# Side-chain swaps in a minibinder against a NUDIX hydrolase

The target was a NUDIX hydrolase from Bacteroidota.

Target sequence: MYKIYINETPLFLKDAAGIPENIAVNDEQNLVARYAGKPKHLSGFIDMLEKTSRFRSVTVYSEHFDKLVRDFFSLYKLVEAAGGLVFNPAGEILFIHRRGFWDLPKGKIDKGESTSEAAIREVREETGLEQLDLGTELMTTYHTYKEKDGRRVLKRTFWYRMQTTDTQLVPQAEEGIEAAVWMSAPVFLGTERRVYHNILDLLAISSTRPE

Starting minibinder sequence: SEEDELDKKIFKYQEELYEIQEKGGKELIKEFLVEVLKEYGDEKDIKLFEAQKDSNPFALAFLGSSLLMRNEDKEELMKKVDKLIKEFEEIEEN

This is the structural model for those sequences.
């Protein structure tokens, strides 16, 4: 299964084998559709999701799941990034505030760089941390955006758990990072914030998988 | 290309199938899709229709466009959609 945020709405790409025989979709906020087998069918869902926030989710499924995924990816320029869910000794998480949204430190993977190397480098560059202990890979997230010329981009981000003994943060202002702060997950989630939904998903996974 | 123009027409039909439902034609759309599914759909399409027909007007619109994209008899199915649209326009006038 793939979960792709388009305009902060999750688009699910699923194998037909993962669809319940008795589909229980009882509201206008959740749409389930069978893939027609043509990339332009996906363009219709993408265009709709870019223009509205009325859905809680959209699911597209196929008996030919690998083709569905290839066709979806063929509509986008793929950009790969890596980032970190960083814990201090107090168990607080490093959050950044960039361009009006709360996020975690992440950035594009350089040529010849592994995903873990990119994750460490981007955390160091964006936050000023130097000492980082690399933990496990937590998950991969997907979201879309448009470049200035209207080109559609799919960003695939590899996320790693990290620990540090450093506490001093220096946000990288030239990357548009307005703040870097230590905050526990309960404190962060206890206040209404503008945060990317991928980050909420990452926080949810980290609380159920203690590694 | 001819295929691009056909796809644009299919997306216009999708929008019309949605708009008919918003204008009070939901039962007409359901009756239409029941008939079309007998000829052009399979068991999975019917299950998806039954699951969403009363809750999601987008589901019926997207099902209609999906059937148009998948079937070799596009011209015949498009004629059926055109007839449906005209039938609804007559209902609106009365």

All structures and outcomes described here were predicted computationally, and none was tested by experiment.

## 1. Arginine 70 to glutamine

Swapping the binder's arginine 70 to glutamine was predicted to weaken binding. In helix 4, Arg70 had rested against the target's Ala36, close to the like charge of its Arg34. Removing that repulsion might have seemed helpful, but with glutamine the binder could not be placed reliably, so the arginine probably contributed more than it cost. The starting design remained the incumbent, the best so far and the basis for the next swap.

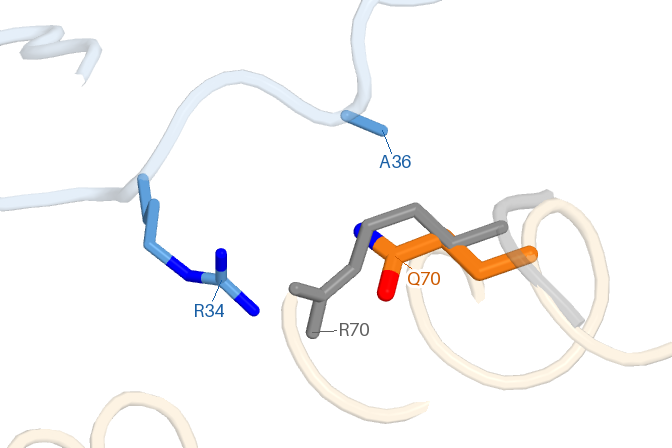
Arginine 70 to glutamine, with the old side chain in gray, the new one in orange and the target's Arg34 and Ala36 in blue. Dashes in these pictures mark polar contacts in a single prediction; only those that persist from model to model count as bonds in the text.

## 2. Isoleucine 46 to lysine

Changing isoleucine 46 to lysine, in the binder's helix 3, left the score about level. Neither side chain made lasting contact with the target, which fitted the outcome, although the binder's Lys44 stopped packing against target Glu63. The swap was not kept.

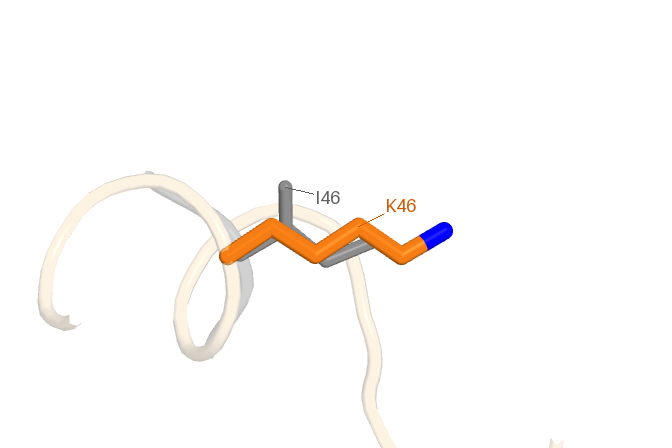
Isoleucine 46 to lysine, with no target residue near enough to be drawn.

## 3. Phenylalanine 58 to tryptophan

Predicted binding was essentially unchanged by swapping phenylalanine 58 to tryptophan in helix 4. The phenyl ring had lain against the target's Leu31, Met48, Arg54 and Phe55, whereas the larger indole kept only Met48 and Phe55. This mostly hydrophobic patch apparently tolerated extra bulk without rewarding it, and the incumbent stayed.

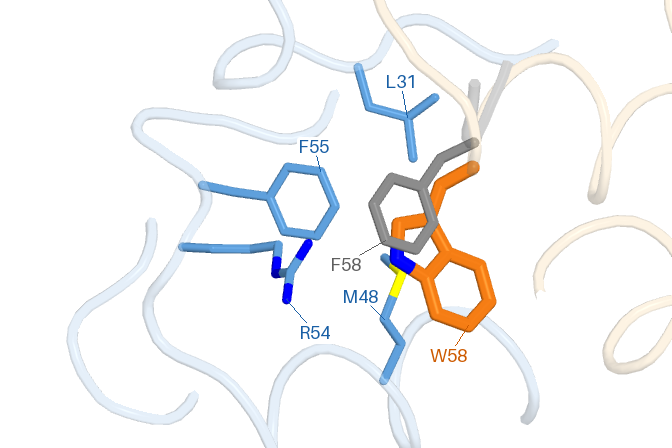
Phenylalanine 58 to tryptophan beside the target's Leu31, Met48, Arg54 and Phe55.

## 4. Phenylalanine 62 to asparagine

The swap of phenylalanine 62 to asparagine was inferior by the score and was dropped. From helix 4, Phe62 had covered the target's Leu31, Phe45 and Met48, while asparagine reached only Phe45. A small polar amide was probably a poor cover for this greasy surface. Elsewhere, the binder's Gln52 lost target Val25, and target Arg54 traded a hydrogen bond with binder Tyr18 for a salt bridge with binder Glu22.

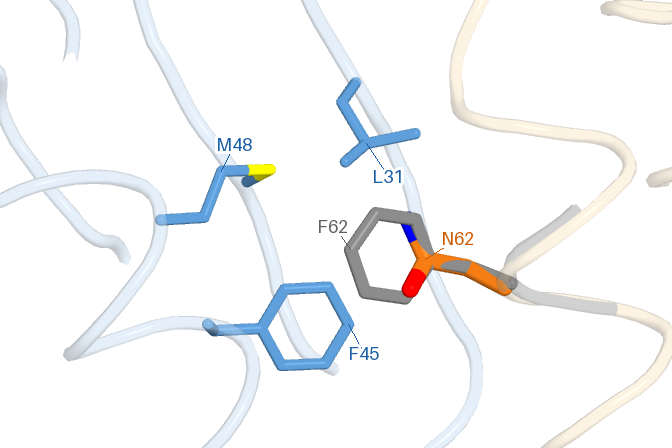
Phenylalanine 62 to asparagine, shown with the target's Leu31, Phe45 and Met48.

## 5. Phenylalanine 58 to valine

Changing phenylalanine 58 to valine was predicted to strengthen binding, and this design became the incumbent. Valine itself touched only the target's Phe55, so the gains lay elsewhere. In the binder's helix 1, Gln14 hydrogen-bonded to the backbone of target Lys40, Tyr18 met target Met48, and Glu22 formed a salt bridge with target Arg54. The smaller side chain may have let that helix settle differently, outweighing the packing lost between binder Asp7 and target Lys40 and between binder Leu48 and target Ala33.

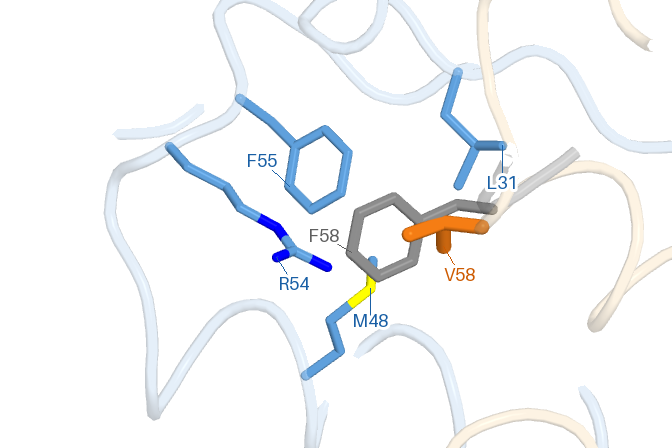
Phenylalanine 58 to valine among the target's Leu31, Met48, Arg54 and Phe55.

## 6. Positions 16, 44 and 55

This step combined glutamate 16 to lysine, lysine 44 to leucine and serine 55 to lysine, and it roughly tied with the incumbent. Position 16 had no stable target contact either way. In helix 3, Leu44 gave up the salt bridge to target Glu63 but packed against the target's Ile19 as well as Arg34. In the loop, Lys55 exchanged serine's packing on target Asn26 and Asp27 for hydrogen bonds to the target backbone at Val25 and Glu28. With other contacts also shifting, gains and losses may have cancelled. None of the swaps was retained.

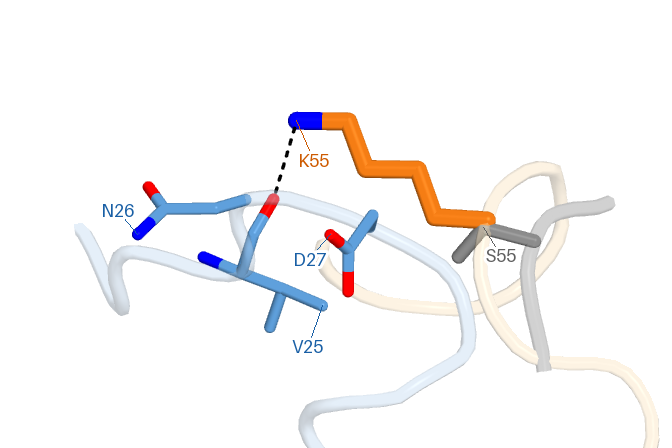
Serine 55 to lysine next to the target's Val25, Asn26 and Asp27.

## 7. Positions 7 and 44

Together, aspartate 7 to glutamine and lysine 44 to arginine were far inferior by the score. In the incumbent, Asp7 only grazed target Lys38, while Lys44 lay along target Arg34 and paired with target Glu63. The variant had no dependable binding arrangement, so the lost negative charge and the bulkier positive group could not be judged separately. Both were discarded.

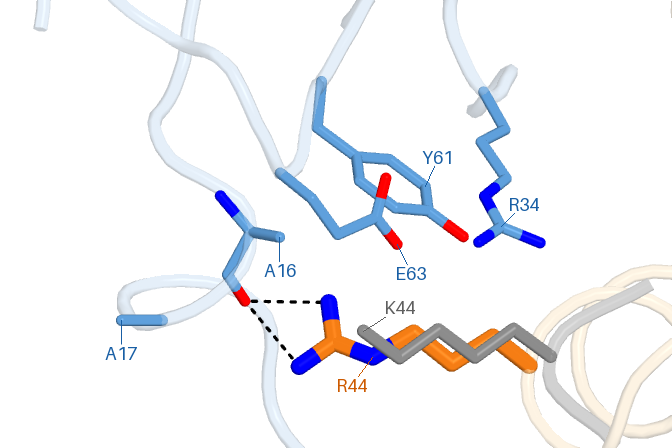
Lysine 44 to arginine, with the target's Ala16, Ala17, Arg34, Tyr61 and Glu63.

## 8. Positions 22, 52 and 56

Swapping glutamate 22 to lysine, glutamine 52 to asparagine and asparagine 56 to aspartate was predicted to weaken binding greatly. Binder Glu22 had paired with target Arg54, Gln52 had hydrogen-bonded to the backbone of target Val32, and Asn56 had brushed the target's Asp27 and Glu28. The swaps risked like-charge repulsion at positions 22 and 56 and a shorter reach at 52. Any of these could explain why the binder's placement became uncertain, and the incumbent stood.

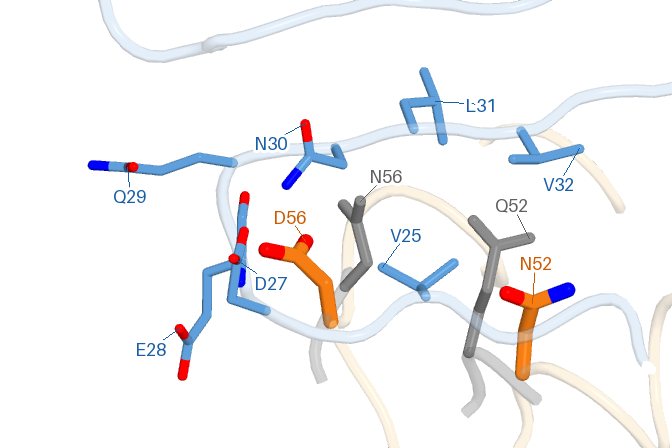
Asparagine 56 to aspartate and glutamine 52 to asparagine, near target residues including Asp27, Glu28 and Val32.

## 9. Phenylalanine 62 to arginine

With phenylalanine 62 changed to arginine, the design was far inferior by the score and was set aside. The ring had sat on the target's Gly44 and Phe45, and arginine kept only Phe45. The helix 1 contacts gained in step 5 also disappeared, though binder Asp4 picked up a salt bridge to target Lys40. As with asparagine, the likely problem was a polar group on a hydrophobic surface, this time with a full charge.

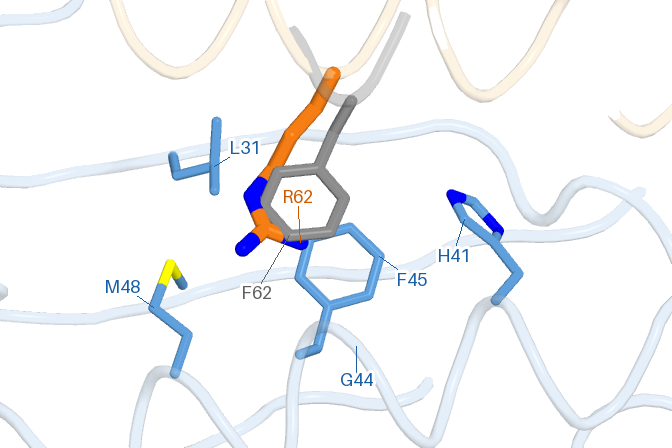
Phenylalanine 62 to arginine amid the target's Leu31, His41, Gly44, Phe45 and Met48.

## 10. Positions 14 and 52

Glutamine 14 to methionine, paired with glutamine 52 to serine, sharply weakened predicted binding. Both binder glutamines had hydrogen-bonded to the target backbone, Gln14 at Lys40 and Gln52 at Val32. Methionine lacks the amide and serine is much shorter, so both bonds were plausibly lost, but there was no trustworthy model of the complex to confirm it. Neither swap went forward.

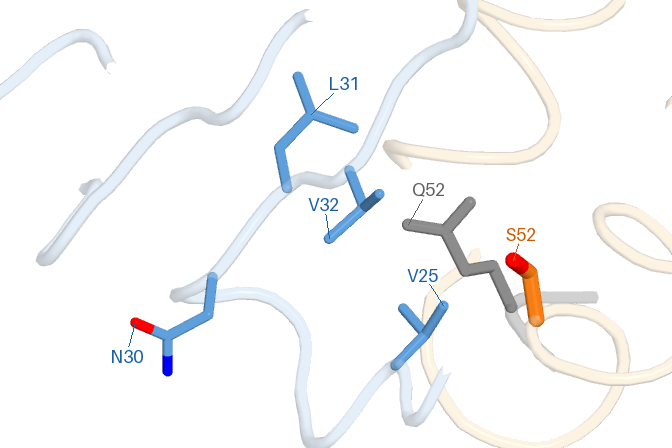
Glutamine 52 to serine beside the target's Val25, Asn30, Leu31 and Val32.

## 11. Positions 48 and 62

Changing leucine 48 to phenylalanine and phenylalanine 62 to isoleucine gave a design far inferior by the score. Binder Leu48 had nestled among the target's Ile23, Val32, Arg34 and Tyr61, with Phe62 over the target's Gly44 and Phe45. Although both replacements were hydrophobic, no convincing complex emerged, suggesting that shape mattered at one or both sites. The incumbent was unchanged.

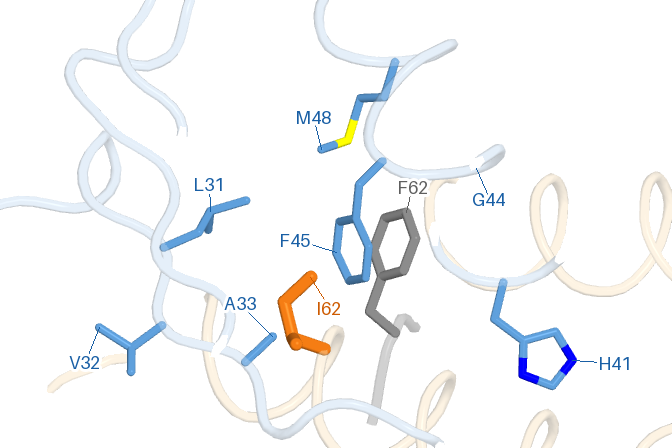
Phenylalanine 62 to isoleucine, with target residues including Leu31, Gly44, Phe45 and Met48.

## 12. Positions 46 and 51

Isoleucine 46 to lysine together with alanine 51 to lysine was superior by the score, and both entered the incumbent. In helix 3, Ala51 had scarcely reached the target's Ile23 and Val25. Lys51 packed against target Ile23, hydrogen-bonded to the target backbone at Glu21 and Ile23, and made a main-chain hydrogen bond with target Asn26.

Lys46 again made no lasting contact and had been neutral alone in step 2, so Lys51 was the likelier contributor. Its long chain and terminal amine seemed well suited to a loop's exposed carbonyls. Helix 1 also changed partners, giving up the contacts from step 5 while its Asp4 and Asp7 formed salt bridges with target Lys40.

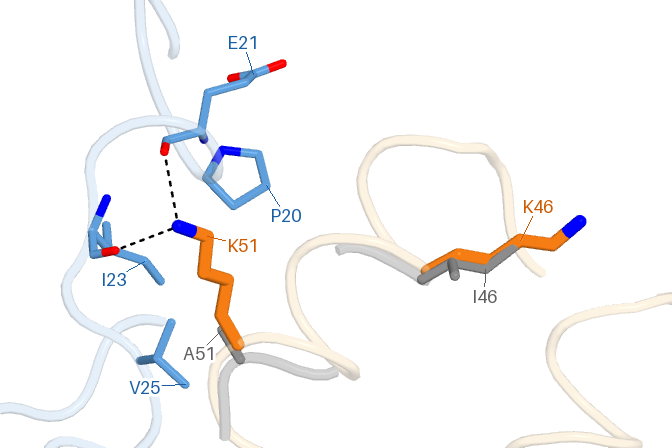
Alanine 51 to lysine and isoleucine 46 to lysine, with the target's Pro20, Glu21, Ile23 and Val25.

## 13. Glutamate 19 to lysine

The swap of glutamate 19 to lysine in helix 1 was predicted to weaken binding severely and was rejected. Neither residue held a stable target contact, so local contacts did not explain the result. Farther away, the binder's Asp4 and Asp7 lost their salt bridges to target Lys40, and its Asn56 lost a hydrogen bond to target Glu28. The charge reversal may have acted indirectly.

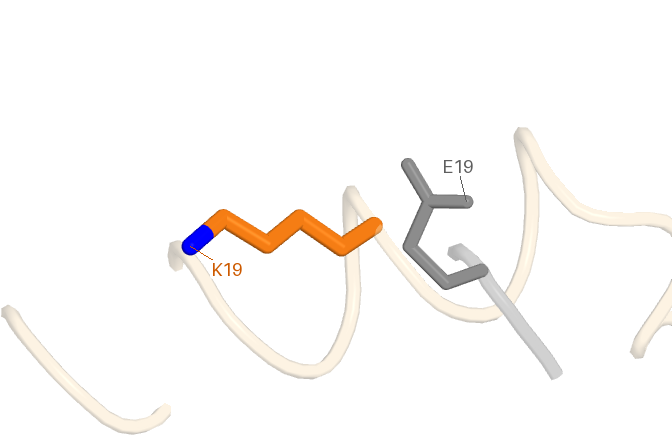
Glutamate 19 to lysine, with no target residue within drawing range.

## 14. Positions 44 and 55

Combining lysine 44 to arginine with serine 55 to aspartate proved far inferior by the score. By now Lys44 hydrogen-bonded to the backbone of target Ile19, lay against target Pro20 and paired with target Glu21, while Ser55 touched target Asn26. The variant could not be positioned with confidence, and the incumbent held. Arg44 had also featured in step 7 but was never tested alone, and an aspartate near the target's acidic Asp27 and Glu28 was another suspect.

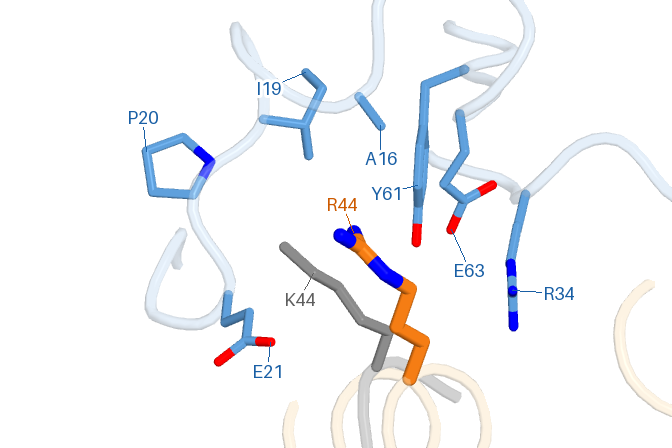
Lysine 44 to arginine near target residues including Ile19, Pro20, Glu21 and Arg34.

## 15. Positions 45 and 62

Aspartate 45 to histidine plus phenylalanine 62 to tyrosine was expected to weaken binding substantially. Binder Asp45 had formed a salt bridge with target Arg34, and Phe62 had covered the target's Gly44, Phe45 and Met48. Losing the charge pair or burying a hydroxyl could each have been costly, but the modelled complex was too uncertain to tell. Neither swap was adopted.

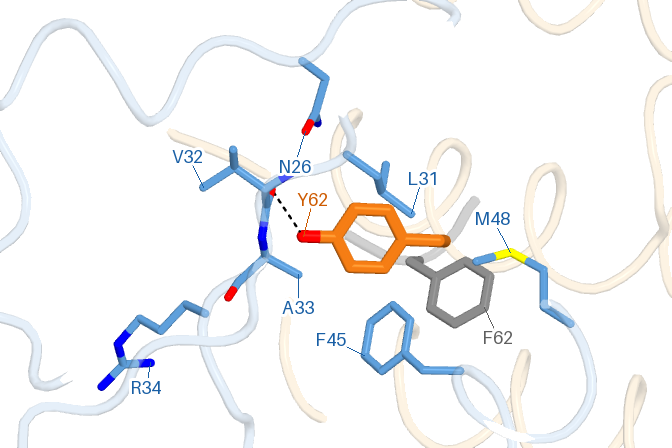
Phenylalanine 62 to tyrosine, with target residues including Leu31, Phe45 and Met48.

## 16. Arginine 70 to tyrosine

Changing arginine 70 to tyrosine was far inferior by the score, so the arginine stayed. Tyrosine replaced the like-charge approach to target Arg34 with a hydrogen bond, and binder Lys44 gained another to the backbone of target Ala16. Packing on target Ala36 was lost, but these contacts hardly explained so large a drop. As in step 1, removing an apparent repulsion did not help.

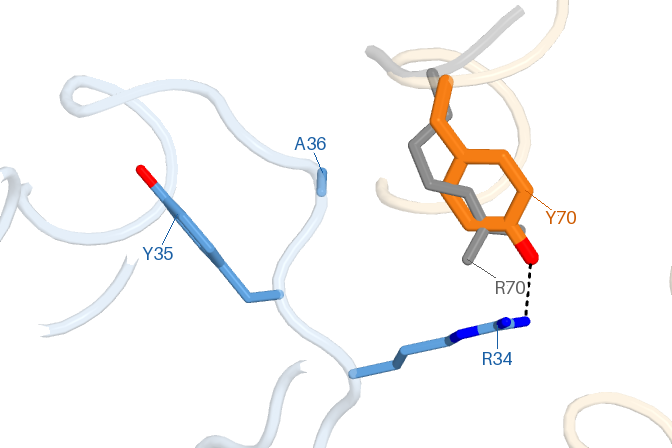
Arginine 70 to tyrosine alongside the target's Arg34, Tyr35 and Ala36.

## 17. Positions 58, 69 and 86

Valine 58 to phenylalanine, methionine 69 to isoleucine and lysine 86 to glutamate were together predicted to strengthen binding, and all joined the incumbent. The restored Phe58 added target Arg54 to valine's contacts with Met48 and Phe55. In helix 4, Ile69 kept the target's Ala36 and His41 and added Lys38, while Glu86 in helix 5 had no steady partner on the target.

The binder's Glu3 and Asp7 also gained packing on target Lys38, and its Phe11 on target His41, though its Tyr18 lost a hydrogen bond to target Arg54. No single swap could be credited. Still, the reversal of step 5 suggested that the preferred residue at position 58 might depend on the rest of the design.

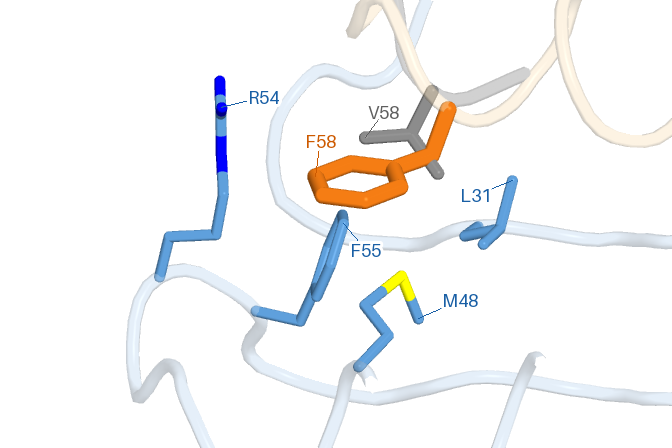
Valine 58 to phenylalanine with the target's Leu31, Met48, Arg54 and Phe55.

## 18. Aspartate 54 to threonine

The loop swap of aspartate 54 to threonine was inferior by the score and was not kept. Threonine preserved the backbone hydrogen bond to target Asn26 and replaced packing on that residue with a further hydrogen bond. However, the binder's Glu3 stopped packing on target Lys38, and its Asp4 and Asp7 lost their salt bridges to target Lys40. Those distant losses may have outweighed any local gain.

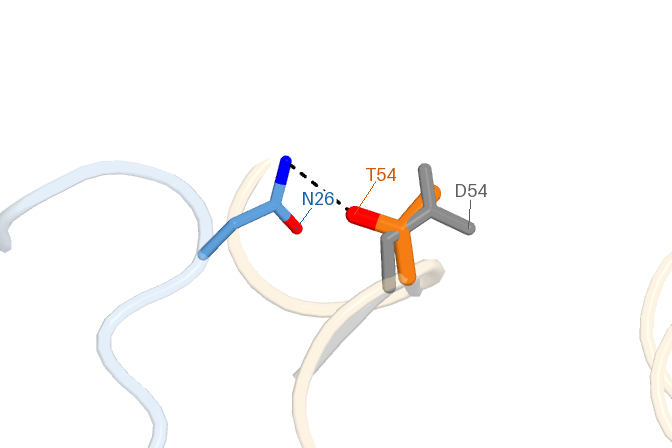
Aspartate 54 to threonine next to the target's Asn26.

## The resulting design and what the target favored

The best design overall came from step 17 and was far superior to the start by the score. It carried isoleucine 46 to lysine, alanine 51 to lysine, methionine 69 to isoleucine and lysine 86 to glutamate, and its interface was predicted with confidence.

Final sequence: SEEDELDKKIFKYQEELYEIQEKGGKELIKEFLVEVLKEYGDEKDKKLFEKQKDSNPFALAFLGSSLLIRNEDKEELMKKVDKLIEEFEEIEEN

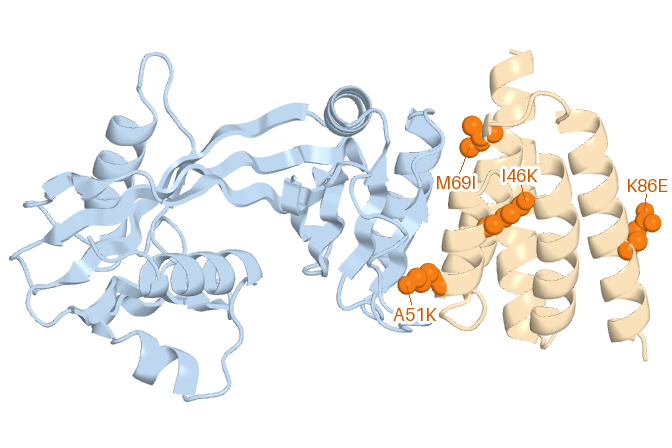
The whole final complex, with the target in pale blue, the binder in pale orange and side chains that differ from the start as orange spheres.

The predictions favored a hydrophobic face on binder helix 4, with Phe62 over the target's Gly44, Phe45 and Met48, and a nonpolar residue at 69 beside the target's Ala36 and His41. Position 58, against target Phe55, accepted hydrophobic side chains of several sizes. On helix 3, they favored leucine at 48 against target Val32, with Lys51 and Gln52 supplying polar groups long enough to reach the target's backbone.

Around this core, the preferred design met the target's positive residues with acids: binder Glu3, Asp4 and Asp7 faced Lys38 and Lys40, and binder Asp42 and Asp45 faced Arg34.

The predictions argued against polar or charged residues at binder position 62, replacing Arg70, lysine at 19 and threonine at 54. Shorter side chains at 52, arginine at 44, histidine at 45 and phenylalanine at 48 also looked best avoided, though each was tested only alongside other swaps.